Designing an antibody Fv against a rhodanese-related sulfurtransferase

How can a binder grip a surface where oily side chains lie among acidic and polar ones? Covering leucines or a tyrosine ring is generally favorable, but covering a carboxylate is costly unless something replaces its hydrogen bonds to water. This site, on a rhodanese-related sulfurtransferase from Flavobacteriales, poses that problem.

Target sequence: MSTTITEFKHVKEYLEKEALVLDVRTEAEYNEGHVKDSLHIVLDELEYEIDQLKALQKPIITCCRSGARSQKAKDILEENGIDVINGGPWQHVESYI

Starting design: VH: QVQLQESGPGLVKPSETLSLTCTVSGFIEIFDQFHWVRQAPGKGLEWLGVILVNGNAIYNTPFTSRLTISVDTSKNQFSLKLSSVTAADTAVYYCARVRALAVDHWGQGTLVTVSS VL: EIVLTQSPDFQSVTPKEKVTITCRASQSVKSVLHWYQQKPDQSPKLLIKHTSTLESGIPSRFSGSGSGTDFTLTINSLEAEDAATYYCQQSENLRLTFGQGTKLEIK

Predicted starting complex, target first:
């Protein structure tokens, strides 16, 4: 939890826009604890779900353990035209809910 | 574990509307895709269309004027209506779930015969 | 529109033989190509996803390979239960496309 107040901005704004929370951690990590009602797609499988995520027509907040995997997820989704932010650690995103 | 089950009349008269329901047992995620695929006797698999949980549907081009797919999330069901049927619409109809671009679950299939 | 063309349409084979079925896409599908087995009067069953990943519960005698436009399903040491029709499939923009199928009969 070394997050400074300047990292992983805009989570509250995106939640107010009804963004979906997307957790890209492993299944084991997700089962140990996660944001309630978040979507779960392991990062390595994310590229195969892009079409259906686009079709939901919702902004996305990515999250993971530290922010590294969720940054990669953000980059993938943004490249595909999805309105997305990196929410960082899932506990950081949870703190706004 | 997700399971899919098709239901509906097995016999439909020409020019009428074929109507089928797929009941999903198990948990439905907002990003799940539900497809209809049919197979005429002795023929290959033919994709008809898809619906997302949010109600967005996409139809295979030959069927856009006759096909409606809908979803009722309160009942965990999605449905197919195919209007103005002919003998060429006789087939086994499958409902199917797609994840990661592959069909990972198929229903058992239901034969619909179009006959006078 | 992506068209998937399988070869052969039909093959009669002796048990324990190695069989190769091909699927050619009219344009690149990268590695997004899946294989299904359908036995008479049954629903299709997913065998291999994303070119080469074996689905849980599928015997190791099945394997897949390829990329881009050319893909292969290989069945080593065929068994009588492998008598079925095999389909390749890809997905693009939420649309599915299936190959025409390859029917295997085993003597």
């Amino acid at each position: 939890m070394s997050t400074t107040i300047t990292e992983f901005k805009h989570v509250k704004e995106y939640l107010e826009k009804e963004a979906l929370v997307l957790d890209v951690r492993t299944e084991a990590e997700y089962n140990e604890g996660h944001v309630k009602d978040s979507l779960h797609i392991v990062l390595d499988e994310l590229e195969y779900e892009i079409d259906q995520l686009k079709a939901l027509q919702k902004p996305i907040i990515t999250c993971c353990r530290s922010g590294a995997r969720s940054q990669k997820a953000k980059d993938i989704l943004e490249e595909n035209g999805i309105d997305v932010i990196n929410g960082g650690p899932w506990q950081h995103v949870e703190s706004y809910i | 574990q997700v399971q899919l089950q098709e239901s509906g009349p097995g016999l439909v008269k020409p020019s009428e509307t074929l109507s089928l329901t797929c009941t999903v047992s198990g948990f439905i995620e907002i990003f799940d895709q539900f497809h209809w695929v049919r197979q005429a006797p002795g023929k290959g698999l033919e994709w008809l269309g898809v619906i997302l949980v949010n109600g967005n549907a996409i139809y295979n081009t030959p069927f856009t004027s006759r096909l409606t797919i809908s979803v009722d999330t309160s009942k965990n069901q999605f449905s197919l209506k195919l209007s103005s049927v002919t003998a060429a619409d006789t087939a086994v109809y499958y409902c199917a779930r797609v994840r990661a671009l592959a069909v990972d679950h198929w229903g058992q299939g239901t034969l619909v015969t179009v006959s006078s | 529109e992506i068209v998937l063309t399988q070869s052969p349409d039909f093959q009669s084979v002796t048990p324990k033989e190695k069989v190769t079925i091909t699927c050619r896409a009219s344009q690149s599908v990268k590695s997004v190509l899946h294989w299904y087995q359908q036995k008479p009067d049954q629903s299709p069953k997913l065998l291999i996803k994303h070119t080469s990943t074996l689905e849980s519960g599928i015997p190791s005698r099945f394997s897949g390979s390829g990329s881009g436009t050319d893909f292969t399903l290989t069945i080593n040491s065929l068994e009588a239960e492998d008598a079925a029709t095999y389909y390749c499939q890809q997905s693009e923009n939420l649309r599915l496309t299936f190959g025409q199928g390859t029917k295997l009969e085993i003597k």

All structures and binding effects described here are computed predictions, not laboratory measurements. Binder residues are marked heavy or light, and numbering runs sequentially along each chain rather than following an antibody scheme.

Round 1. Light V32, in CDR-L1, only grazes target Y48. Will the target be bound less tightly after V32P?

Result: No, the prediction is tighter binding, and V32P enters the running best. Proline rests against Y48, probably because its compact ring suits the aromatic surface.

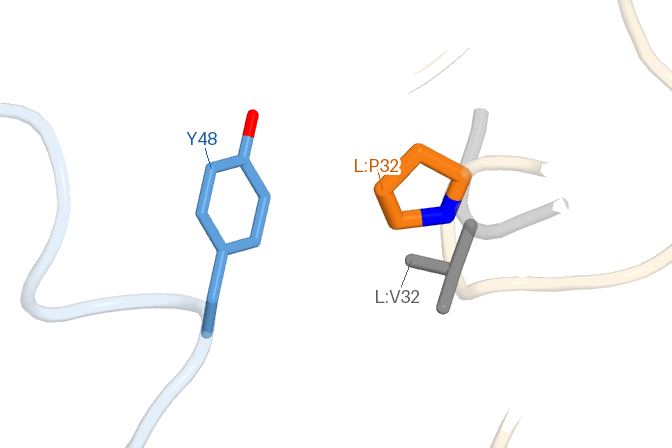
Light V32P beside target Y48, with the old side chain gray, the new one orange and the target's residues blue. The close-ups each come from a single predicted structure, whose polar contacts are dashed; the text follows the consensus of the predictions, so the two can differ.

Round 2. Light P32 now lies against target Y48. What verdict describes the predicted binding consequence of P32I?

Result: Decline. Isoleucine also reaches Y48, so contact alone is not enough. Proline outdoes both valine and isoleucine, suggesting that its shape or backbone rigidity matters, and it stays.

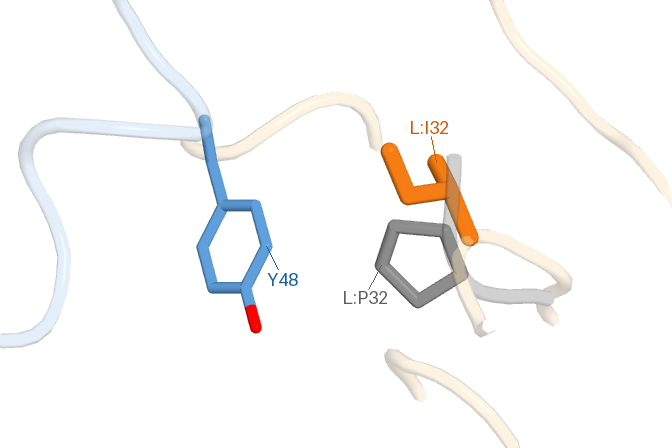
Light P32I beside target Y48.

Round 3. Light N93, in CDR-L3, hydrogen-bonds through its backbone to target D51. True or false: with N93R, the binder no longer binds as well as the running best?

Result: False; it is predicted to bind about as well, and the change is not kept. The bond persists, as a backbone interaction can when the side chain is swapped.

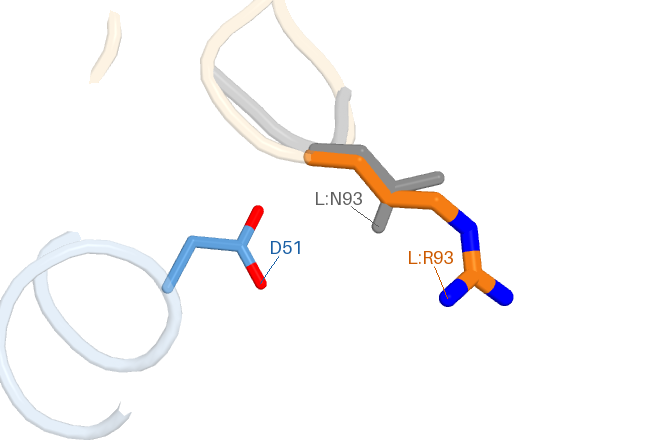
Light N93R with target D51.

Round 4. Heavy L101, in CDR-H3, leans on target Y48. If the binder carried L101F, would binding get stronger?

Result: No, it is expected to weaken greatly. The variant cannot be placed reliably on the target, so there are no contacts to interpret. The phenyl ring may be too bulky here.

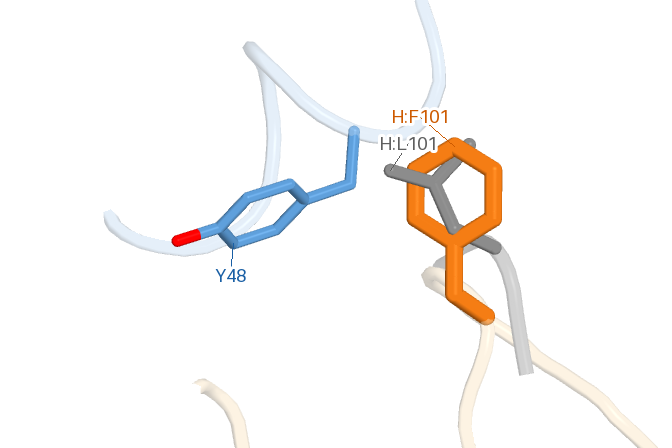
Heavy L101F with target Y48.

Round 5. Light E92, in CDR-L3, just brushes target D51. Will the target be bound less tightly after E92K?

Result: No, about equally tightly in the prediction, so E92 stays. Lysine also hardly reaches D51, which may be why reversing the charge near this acid gains nothing.

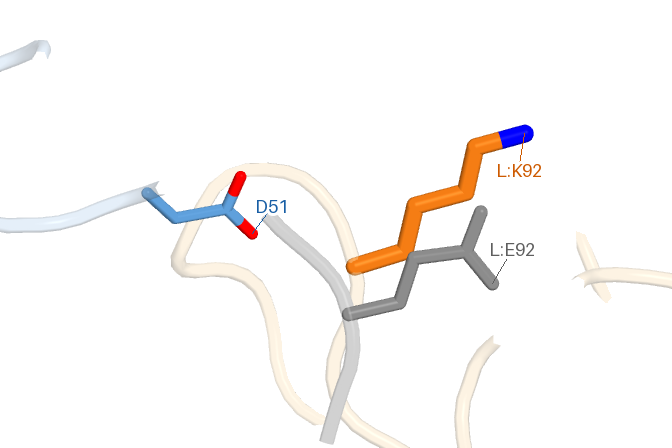
Light E92K with target D51.

Round 6. Heavy L101 sits against target Y48. What is the computed effect of L101I on binding?

Result: Decline. Isoleucine still meets Y48 and is the same size as leucine, so its branch next to the backbone may fit the loop less well.

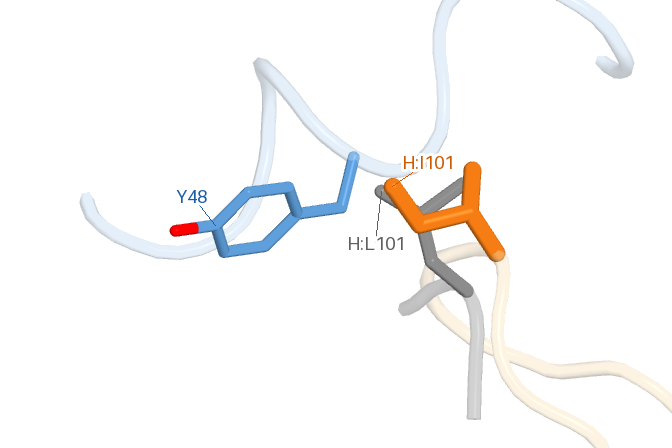
Heavy L101I beside target Y48.

Round 7. Heavy L101Q replaces that same leucine against target Y48 with a polar amide. True or false: this variant binds less well than the running best?

Result: False; modelled binding is about the same, and leucine remains. Glutamine keeps the Y48 contact. Taken with phenylalanine and isoleucine, this suggests that shape counts for more here than oiliness.

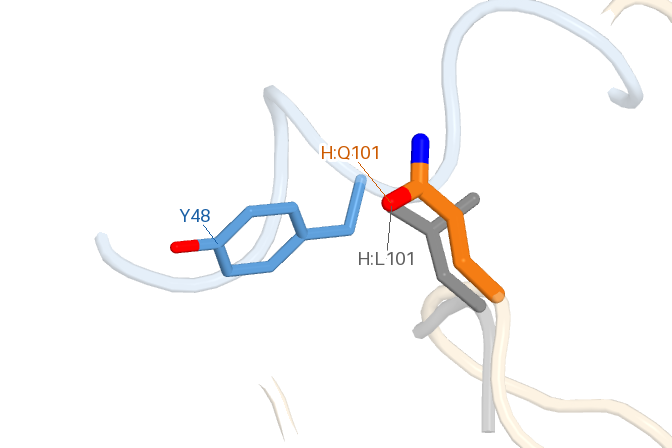
Heavy L101Q beside target Y48.

Round 8. Heavy A100, in CDR-H3, touches target Y48 while its backbone hydrogen-bonds to target E49. Would A100W strengthen binding?

Result: No, predicted binding falls sharply, and no dependable bound arrangement emerges. A backbone this close to the target probably leaves no room for tryptophan.

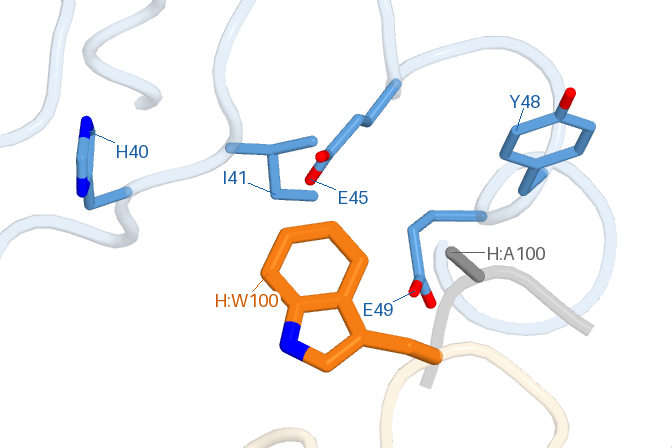
Heavy A100W with target H40, I41, E45, Y48 and E49.

Round 9. Heavy I30, in CDR-H1, nestles against target L39 and L56. Will the target be held less tightly after I30L?

Result: No, the computed hold is about equal, so I30 stays. Leucine keeps both contacts and adds target L20, while heavy F31 comes against target E49. This oily patch seems to accept either isomer, and extra contacts need not mean a gain.

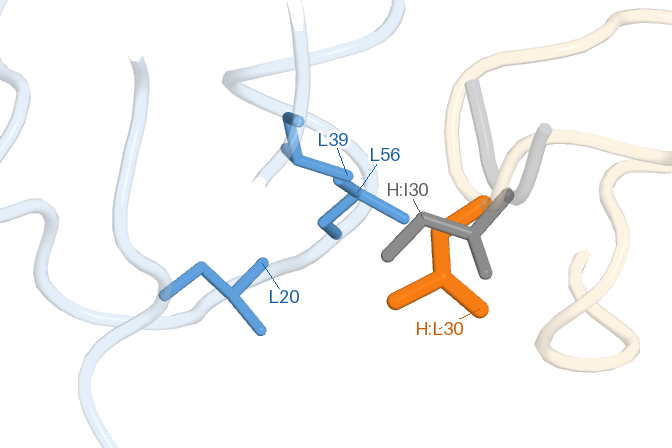
Heavy I30L with target L20, L39 and L56.

Round 10. Heavy F31, in CDR-H1, lies against target L39 and Q52. Which word sums up the predicted effect of F31N?

Result: Improvement, and a large one; F31N joins light V32P in the running best. Asparagine still touches L39 and forms a hydrogen bond to target E49. The likely benefit is that its amide gives the carboxylate a partner, which a phenyl ring cannot do.

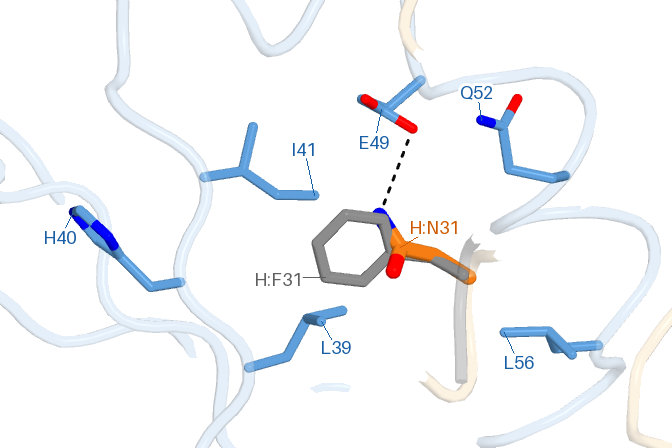
Heavy F31N with target L39, H40, I41, E49, Q52 and L56.

Round 11. Light L94, in CDR-L3, contacts target D51 and Q52. True or false: with L94H, the binder falls short of the running best?

Result: True, it is predicted to bind far less well. Histidine keeps only Q52, and heavy L52, N54 and N56 all lose hold of target A55. Heavy E29 meets target L39, and light K49 forms a salt bridge with target E45. The polar ring may fit poorly and reseat the binder.

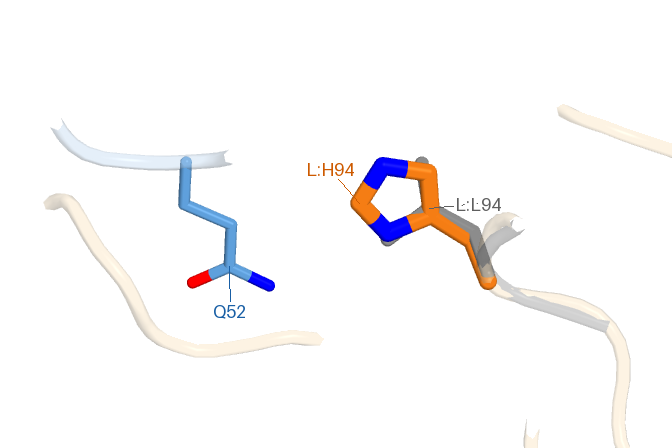
Light L94H near target Q52, with the old binder laid onto the new pose.

Round 12. Light N93 makes its backbone hydrogen bond to target D51. If the binder carried N93K, would binding get stronger?

Result: No, it is expected to become much weaker, and the modelled complex is too uncertain to read. Arginine is tolerated in round 3, albeit before heavy F31N, so positive charge alone is a poor explanation. The cause remains unclear.

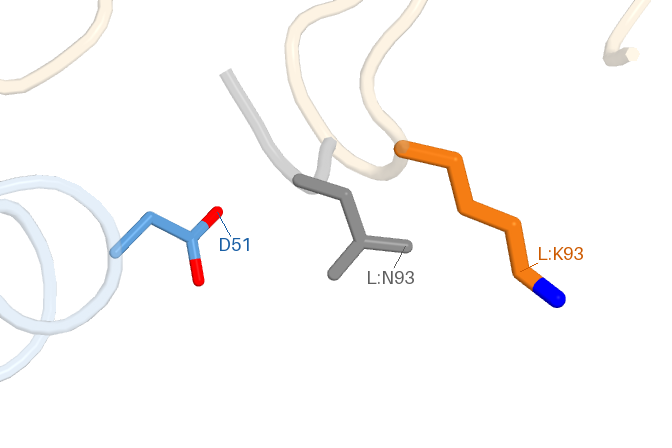
Light N93K near target D51, with the variant laid onto the earlier design's pose.

Round 13. Heavy L52, in CDR-H2, rests on target Q52 and A55. Will the target be bound less tightly after L52Y?

Result: Yes, far less tightly by prediction. Tyrosine keeps Q52 but leaves A55. Heavy N54 and N56 lose their hydrogen bonds to the A55 backbone, and heavy N31 loses its bond to target E49, while heavy A100 and light K49 pick up target E45. The larger ring plausibly pushes the loops out of register.

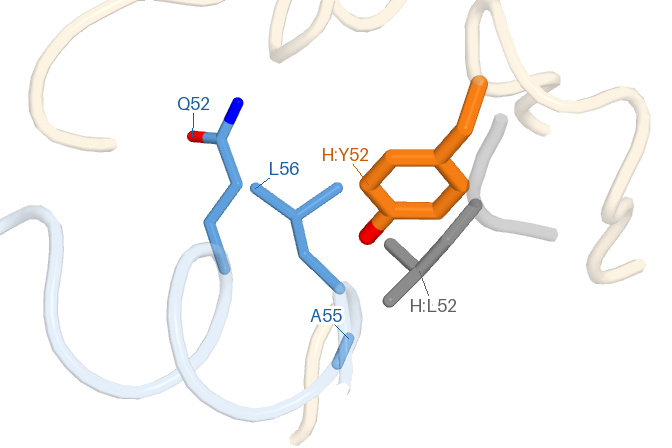
Heavy L52Y with target Q52, A55 and L56.

Round 14. Heavy E29, in CDR-H1, scarcely reaches target L39. What does E29Q do to modelled binding?

Result: Improvement, and the change is carried forward. Glutamine lies against target L39 and H40 and hydrogen-bonds to the H40 backbone. Gaining a donor while shedding negative charge near an acidic surface probably helps. The binder also shifts: heavy A100 and light H50 meet target E45, and framework residue light K49 forms a salt bridge with it. Heavy L52, N54 and N56 release target A55, so that loss alone is unlikely to explain rounds 11 and 13.

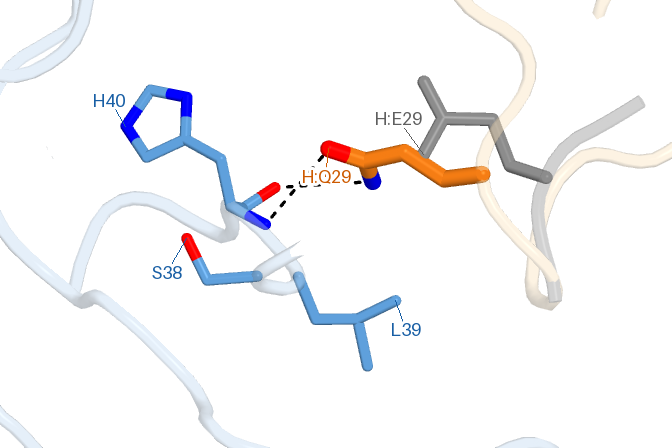
Heavy E29Q with target S38, L39 and H40.

Round 15. Light L94 now only skims target Q52. True or false: with L94I, the binder no longer matches the running best?

Result: False; predicted binding is about the same, and leucine stays. Isoleucine makes no lasting contact, which suggests that this position is now peripheral.

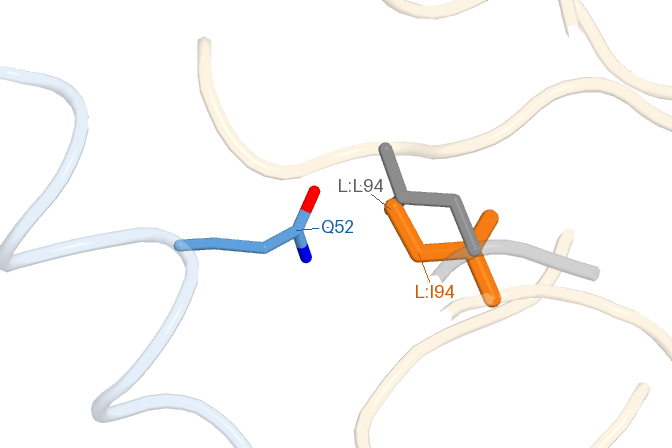
Light L94I with target Q52.

Round 16. Light H50, in CDR-L2, touches target E45 and Y48. Would H50I make binding stronger?

Result: No, it is predicted to weaken instead. Isoleucine keeps Y48 but loses E45, and heavy A100 slips off Y48. Histidine's flat, polar ring may suit both the acid and the tyrosine better than a hydrocarbon does.

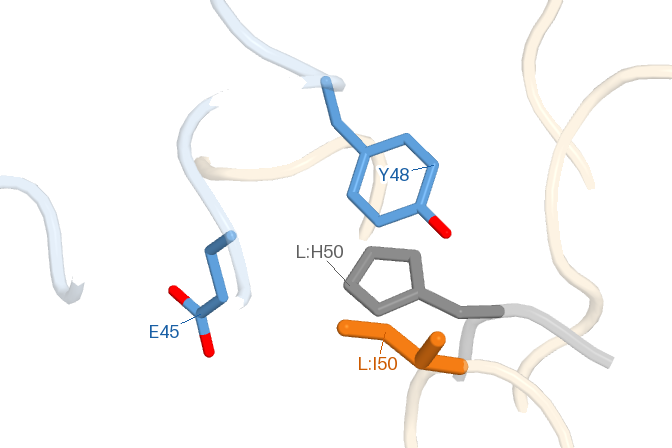
Light H50I with target E45 and Y48.

Round 17. Heavy R99, in CDR-H3, has only glancing contact with target E49. Will the target be bound less tightly after R99H?

Result: Yes, the computed loss is large. Histidine merely brushes target E45 and E49. Heavy Q29 loses its packing against target H40, heavy N31 its backbone bond to target Q52, and heavy A100 its contact with E45. In exchange, heavy N31 touches target L39, heavy Q33 hydrogen-bonds to Q52, and heavy N54 meets target L56. Arginine may attract the acidic surface from a distance or support the loop's shape.

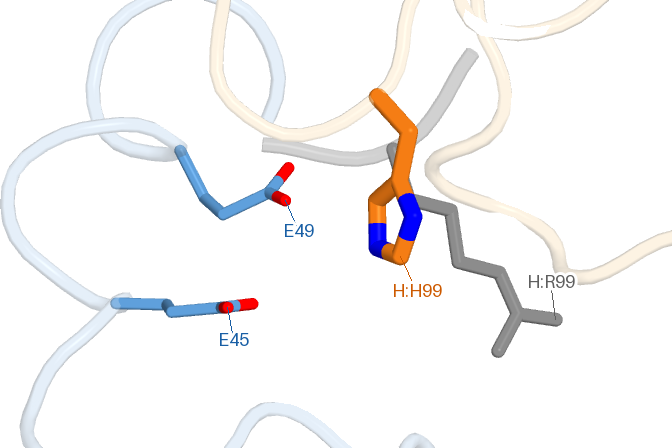
Heavy R99H with target E45 and E49.

The best design overall carries light V32P, heavy F31N and heavy E29Q. It is predicted to bind far better than the start, with a confidently modelled interface.

Final design: VH: QVQLQESGPGLVKPSETLSLTCTVSGFIQINDQFHWVRQAPGKGLEWLGVILVNGNAIYNTPFTSRLTISVDTSKNQFSLKLSSVTAADTAVYYCARVRALAVDHWGQGTLVTVSS VL: EIVLTQSPDFQSVTPKEKVTITCRASQSVKSPLHWYQQKPDQSPKLLIKHTSTLESGIPSRFSGSGSGTDFTLTINSLEAEDAATYYCQQSENLRLTFGQGTKLEIK

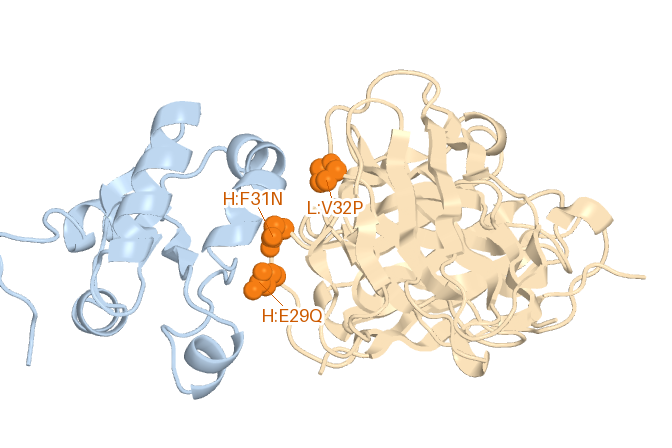
The whole final complex, with the target pale blue, the binder pale orange and the side chains that differ from the start as orange spheres.

The predictions favor a close fit around target Y48: proline at light 32, histidine at light 50, a small alanine at heavy 100, and leucine or glutamine at heavy 101. They favor neutral amides at heavy 29 and 31, bonding to the target's H40 backbone and E49 respectively, with an aliphatic residue between them against target L56. Positive charge appears useful at heavy R99, while light K49 pairs with target E45. Heavy F27 on target D37 and heavy Q33 on target Q52 complete the interface, though neither they nor light K49 are varied.

The predictions argue against large aromatics at heavy 31, 52, 100 and 101, isoleucine at light 32, light 50 and heavy 101, histidine at light 94 and heavy 99, and lysine at light 93. Overall, they favor snug shapes and well-placed hydrogen-bond donors over added bulk.